# Shaping a minibinder for a DUF192 domain-containing protein

The target is a DUF192 domain-containing protein from a Patescibacteria bacterium: MKKYLLSFLALSIIGLVGCSPRDVESIDEETLKGSGMDMISLVSPNNKIRKLAVEIADTPNERIQGLMFRKELKENQGMLFVFTQPQVLSFWMKNTLIPLDIIFFDANKEFVSAMTMQPCEADPCPSYKSERATVYALEVGEGFIERNGVARGWKLGN

The starting binder has 66 residues: QANIEELMDVIENFLEALKELGMDKESIRKGIRDIFERIVQMYGLNEDERRRLREYMERKLEEVLQ

Here is the predicted structure of the unmutated complex.
């Protein structure tokens, strides 16, 4: 556990250098398997599918680390935060260097609310909260919500 | 979702990671206090939980950075 956190933290701070837009767009099963990312889907009300490669944050360490210190995030990349009990989720952008969109889903994987979050370097930093109880939060690059039209009726896929 | 002991482990893990990265003492203290506030925000700690976690954090900072 401690060794994994150190490796994870070191990669976040030192090296975002190895990932290019082309490599991310051409994600195959073997590359995804070795990258620590999973493929997920967002499903529109019209059943159109938007696929993303995400890191899963489902432990306290991973959730607290989040995307802090990342210098870039590709349009088809993100982080999916997973909680075990529905609650109003609260997110803080201190030490997050890039602007992010966040999309909240409830226990039925249905859209709850979404917003754009800005980097924050100096206190006080605002909290960004889900509008009601949720279990999933998806962080993606700024603009994803608008470009894809993510809104009520969208779902987090299987 | 997480009990207080798990959150204490989170603080210790981040503290060890920042030390291993060679950060100076002032930067480590600031970084760990930011982690503490992030935990409070994310998990909605009540007053007793917040006080208990803060006391743990300050003790570990003193022990590790001495």
């Amino acid at each position: 556990m401690k060794k994994y956190l150190l490796s994870f933290l070191a990669l976040s701070i030192i090296g975002l250098v190895g990932c290019s837009p082309r490599d991310v767009e051409s994600i195959d099963e073997e590359t995804l398997k070795g990258s620590g990312m999973d493929m997920i889907s967002l499903v529109s009300p019209n059943n159109k599918i938007r696929k993303l490669a995400v890191e899963i944050a489902d432990t306290p360490n991973e959730r607290i680390q989040g995307l802090m210190f990342r210098k870039e995030l590709k349009e088809n990349q993100g982080m999916l935060f997973v909680f075990t009990q529905p609650q109003v989720l609260s997110f803080w952008m201190k030490n997050t260097l890039i602007p992010l969109d966040i999309i909240f889903f409830d226990a039925n994987k249905e859209f709850v609310s979404a917003m754009t979050m800005q980097p924050c370097e100096a206190d006080p930093c605002p909290s960004y909260k889900s509008e009601r109880a949720t279990v999933y939060a998806l962080e993606v690059g700024e603009g994803f919500i608008e470009r894809n039209g993510v809104a009520r009726g969208w779902k987090l896929g299987n | 979702q997480a009990n207080i002991e798990e959150l204490m482990d989170v603080i210790e893990n981040f503290l060890e990671a920042l030390k291993e990265l060679g950060m100076d003492k002032e930067s480590i203290r600031k970084g760990i206090r930011d982690i503490f506030e992030r935990i409070v925000q994310m998990y909605g700690l009540n007053e007793d939980e917040r006080r208990r976690l803060r006391e743990y954090m300050e003790r570990k900072l003193e022990e590790v950075l001495q």

Binder helix 1 lies against target L5 and the stretch from P60 to Q65. Helix 2 gathers several side chains around target I64 and reaches target F91, W92 and K94. All structures and binding outcomes here are computed, not measured. Residues are the binder's unless marked as the target's.

## The N-terminus and the helices

Problem: Q1 touches target F83 and Q85, hydrogen-bonding to the latter's backbone; E16 has no stable contact. Does Q1→F + E16→D enhance predicted binding?

Solution: No, it diminishes it. F1 touches only target Q85 and D16 stays free. The lost hydrogen bond may matter.

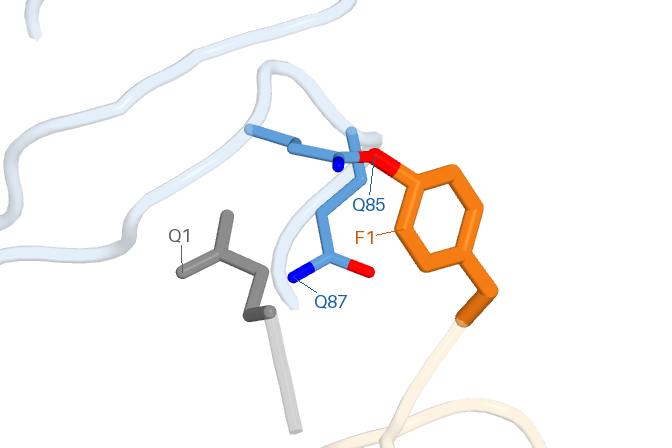
Q1→F near target Q85 and Q87, with the old side chain overlaid in gray, the new in orange and the target in blue. The close-ups each come from a single predicted structure, whose polar contacts are dashed; the discussion ignores those that don't recur across predictions.

Problem: L18 makes no lasting target contact. What is the verdict on L18→Y?

Solution: Beneficial, by prediction, and the edit is kept. Y18 makes none either, so contacts do not explain the gain.

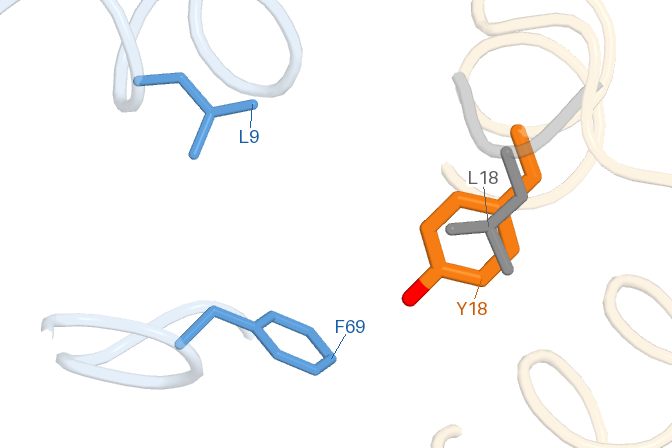
L18→Y with target L9 and F69.

Problem: E6 grazes target P60, N13 now meets target N61, and I39 rests on target I64. Given E6→I + N13→T + I39→D, is binding predicted to drop?

Solution: Yes, sharply, with no reliable bound arrangement. Placing aspartate's charge against a hydrophobic residue is one plausible cause.

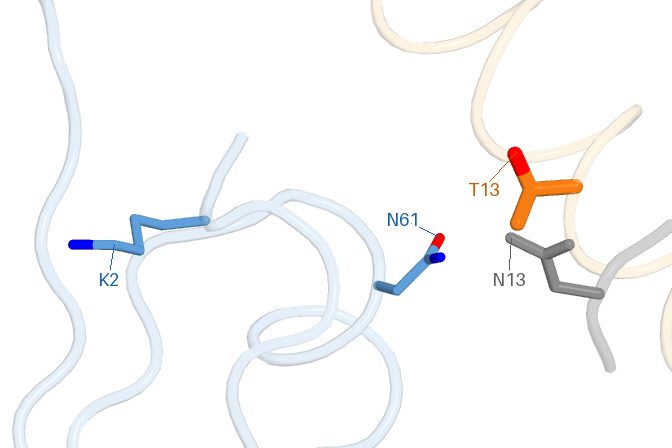
N13→T with target K2 and N61.

Problem: E62, on helix 3, lies away from the target. What is the expected effect of E62→R?

Solution: Essentially none, and it is not kept. R62 also stays clear, although A17 loses a contact with target L5.

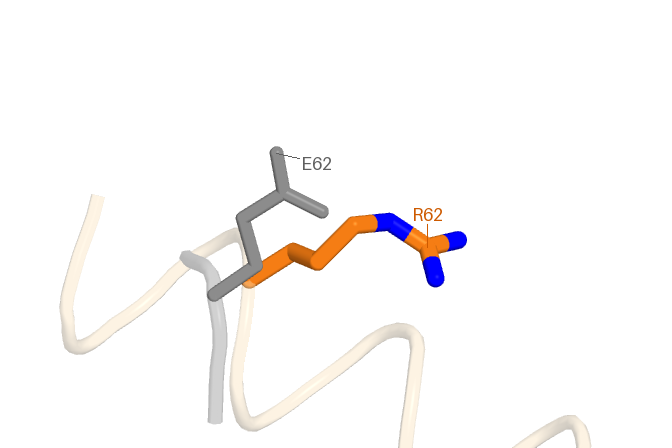
E62→R, with no target residue nearby.

Problem: V10 nestles against target P60, N61 and I64, L21 touches target L6, and K30 sits near the like-charged target K94. Does V10→Y + L21→W + K30→Q match, exceed or fall short of the best design so far?

Solution: Its predicted binding falls far short, and its placement is uncertain. The two large rings may crowd the interface.

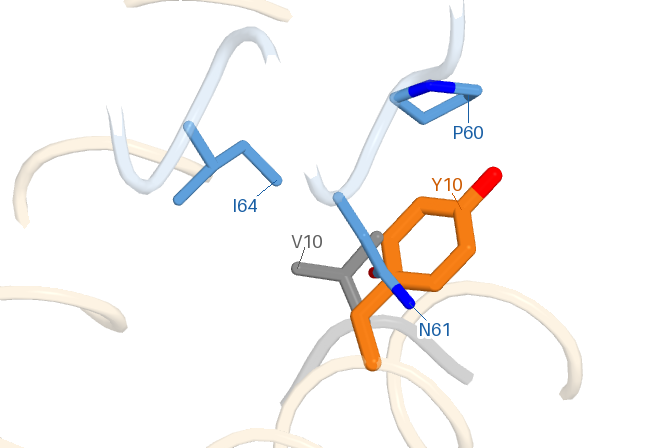
V10→Y with target P60, N61 and I64.

## Around target N61 and I64

Problem: M42 fits among target R63, I64, F83 and F91. Is M42→A predicted to improve on the best design so far?

Solution: No, it is a large step backward, leaving no convincing complex. Alanine is probably too short to fill this largely hydrophobic site.

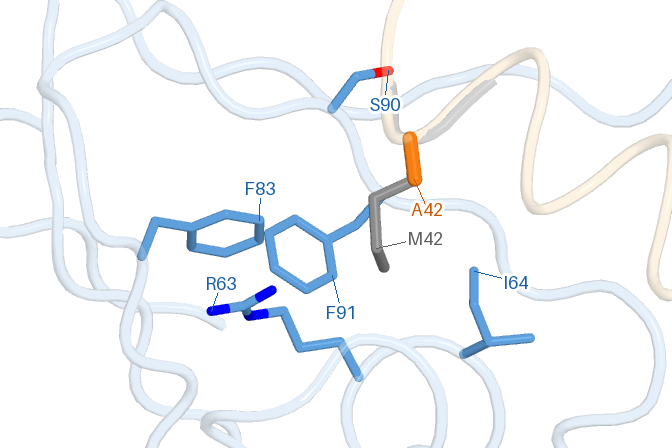
M42→A overlaid on the earlier pose, with target R63, I64, F83 and F91.

Problem: A17 lies against target L5. Does A17→M enhance predicted binding?

Solution: No, it diminishes it. M17 only brushes target Q65, while F14 gains and R38 loses contact with target M68. The added bulk may shift the binder.

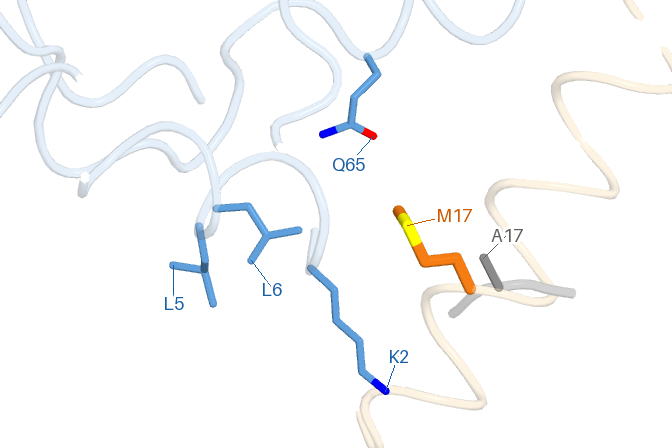
A17→M with target K2, L5, L6 and Q65.

Problem: N13 touches target N61. What is the verdict on N13→G?

Solution: Detrimental, by prediction. G13 loses the contact, and its flexibility may also loosen helix 1.

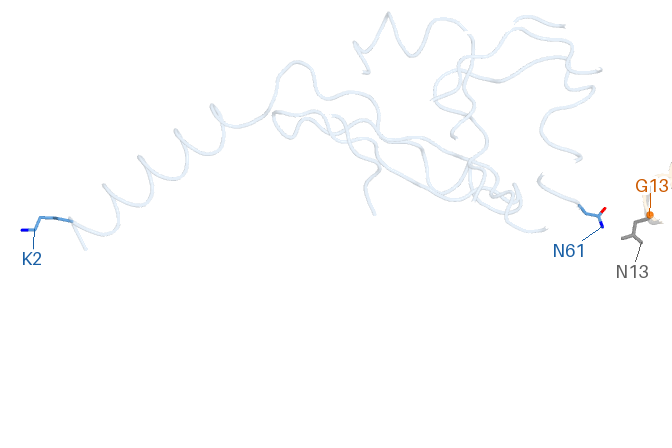
N13→G with target K2 and N61.

Problem: N13 touches target N61; Q41 contacts target W92 and hydrogen-bonds to target S90 and S127. Given N13→D + Q41→L, is binding predicted to drop?

Solution: No, it is predicted to rise, and both edits are kept. D13 hydrogen-bonds to target N61 and touches target M1. L41 lies across target S90, F91, W92 and S127, while R38 loses target M68. Either the new hydrogen bond or leucine's fit against aromatic rings could explain the gain.

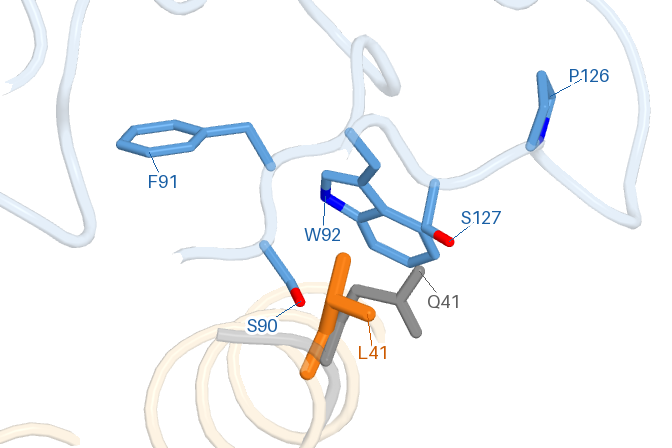
Q41→L with target S90, F91, W92 and S127.

Problem: I39 rests on target I64. Is I39→P a predicted improvement?

Solution: No, it is a major setback, with no dependable docking. Proline probably distorts helix 2 as well as removing isoleucine's packing.

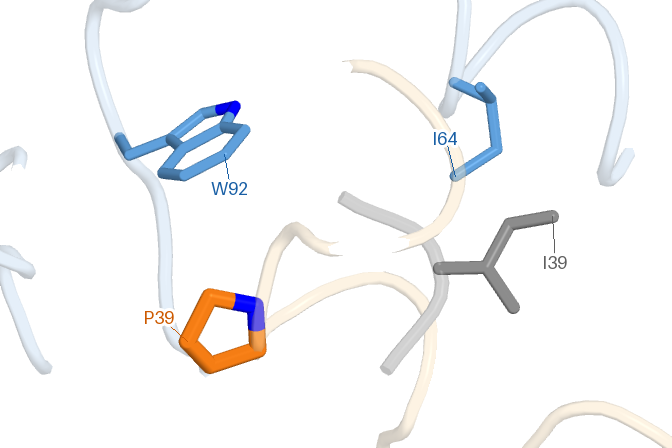
I39→P overlaid on the earlier pose, with target I64 and W92.

## From target P60 to the K94 loop

Problem: A2, in the opening loop, grazes target P60. Does A2→P enhance predicted binding?

Solution: Yes, and the edit is kept. P2 sits more fully against target P60, and its ring may steady the binder's loop.

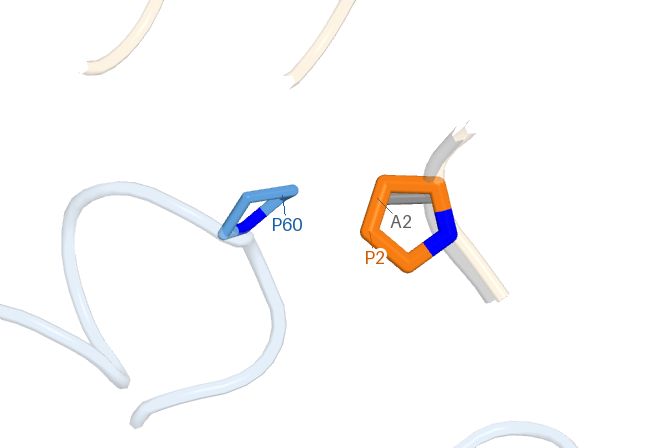
A2→P with target P60.

Problem: D34 forms a salt bridge with target K94 and a hydrogen bond with target N95. I35 touches target I64; R38 bonds to that residue's backbone and contacts target M68 and W92. What is the verdict on D34→Q + I35→V + R38→V?

Solution: Strongly detrimental, by prediction, with no trustworthy bound structure. Losing the salt bridge and backbone bond is a likely reason.

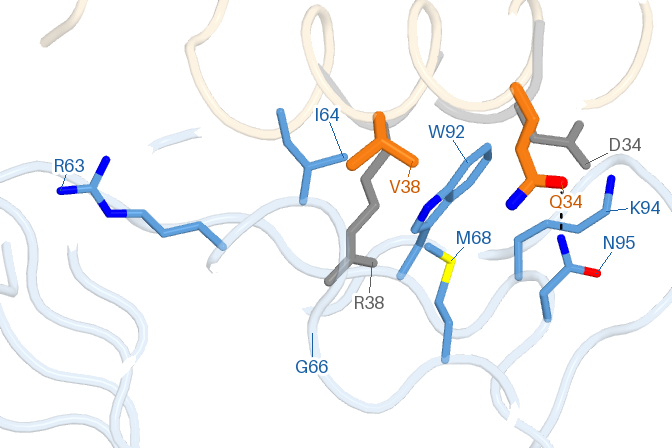
R38→V and D34→Q with target I64, M68, W92, K94 and N95.

Problem: L21 now has no stable contact, I35 touches target I64, and E37 touches target W92. Given L21→A + I35→V + E37→D, is binding predicted to drop?

Solution: No, it is predicted to stay level; the edits are not kept. A21 is free, V35 skims target I64, and D37 still meets target W92. This tolerance of V35 points to position 34 or 38 in the previous loss.

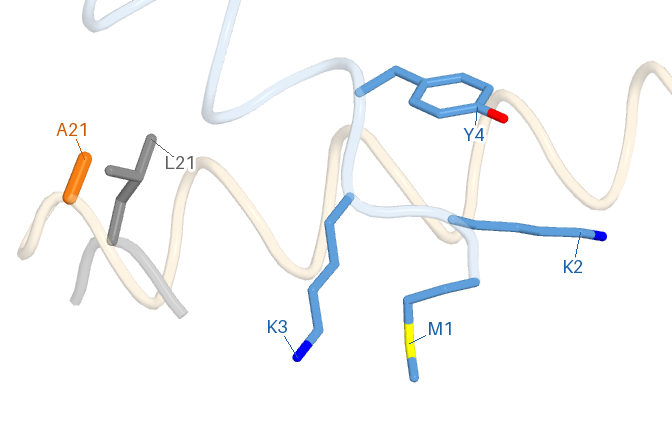
L21→A with target M1, K2, K3 and Y4.

Problem: E20 and L21 lack lasting contacts, while D34 engages target K94 and N95. Does E20→D + L21→V + D34→R match, exceed or fall short of the best design so far?

Solution: Its predicted binding falls far short, and it cannot be placed reliably. R34 would likely repel target K94, though that edit is not tested alone.

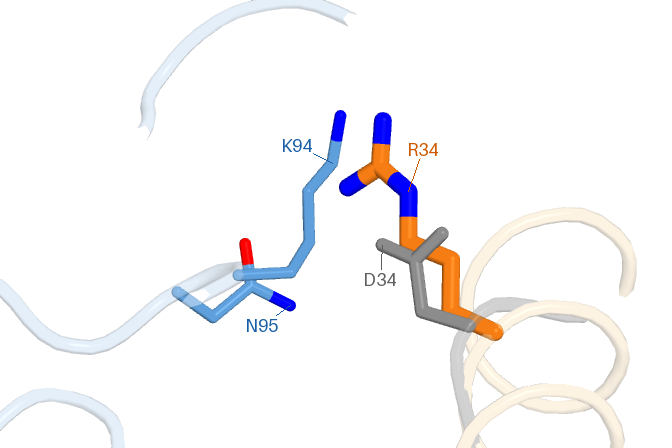
D34→R with target K94 and N95.

## The rim and the face of helix 1

Problem: Q1 now makes a backbone hydrogen bond with target T84; S27 and G31 have no regular partners. Given Q1→N + S27→T + G31→L, is binding predicted to drop?

Solution: No, it is predicted to rise, and all three are kept. N1 hydrogen-bonds to target Q87, T27 stays free, and L31 reaches target F69. The new contacts may help, as may replacing a helical glycine.

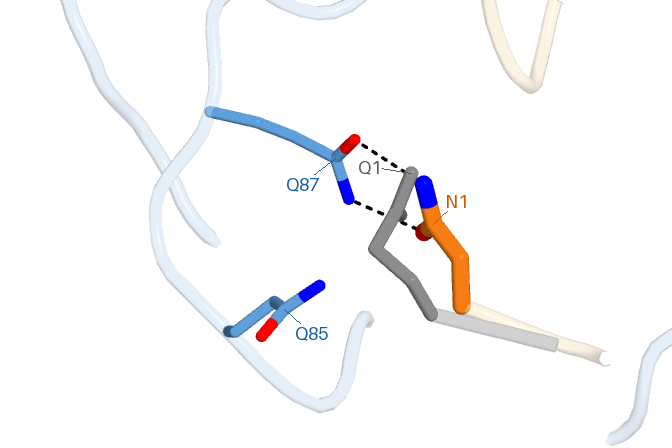
Q1→N with target Q85 and Q87.

Problem: F14 spans target L5, I64 and Q65. What is the expected effect of F14→G?

Solution: It is expected to diminish binding. G14 loses these contacts, and a new one between V10 and target I64 apparently cannot replace the ring.

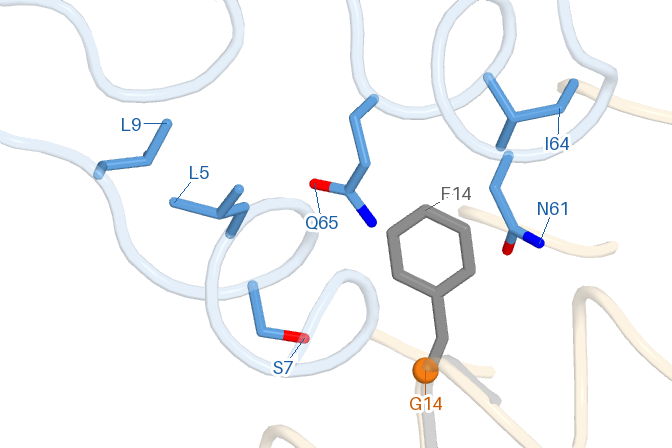
F14→G with target L5, I64 and Q65.

## The whole interface

The best design carries Q1→N + A2→P + N13→D + L18→Y + S27→T + G31→L + Q41→L. Its interface is confidently modelled, and it is predicted to bind far better than the start: NPNIEELMDVIEDFLEAYKELGMDKETIRKLIRDIFERIVLMYGLNEDERRRLREYMERKLEEVLQ

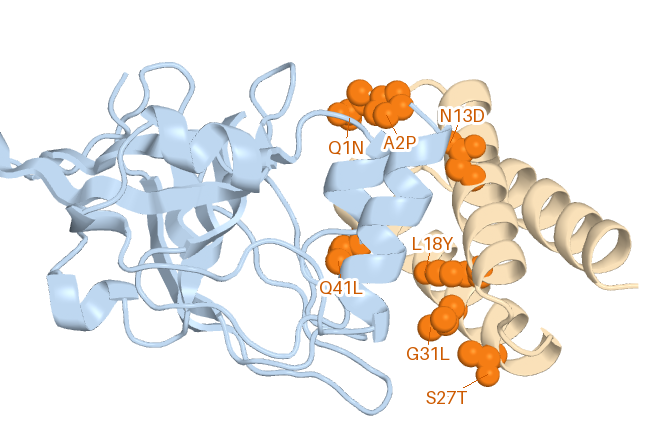
The final complex, with the target pale blue, the binder pale orange and the changed side chains as orange spheres.

The predictions favor hydrophobic cover around target I64 and F91: a long side chain at 42, a ring at 14 and probably isoleucine at 39. They also favor P2 against target P60 and, for unclear reasons, Y18. Leucines at 31 and 41 meet target aromatics, though each arrives with other edits.

The favored polar contacts pair D34 with target K94 and N95, R38 with the backbone of target I64 and W92, and D13 with target N61 and, through a salt bridge in the final complex, target K2.

The predictions discourage glycine at 13 or 14, methionine at 17, proline at 39 and alanine at 42. With less certainty, they disfavor large rings at 10 and 21, charge at 39, and giving up the acid at 34 or the arginine at 38.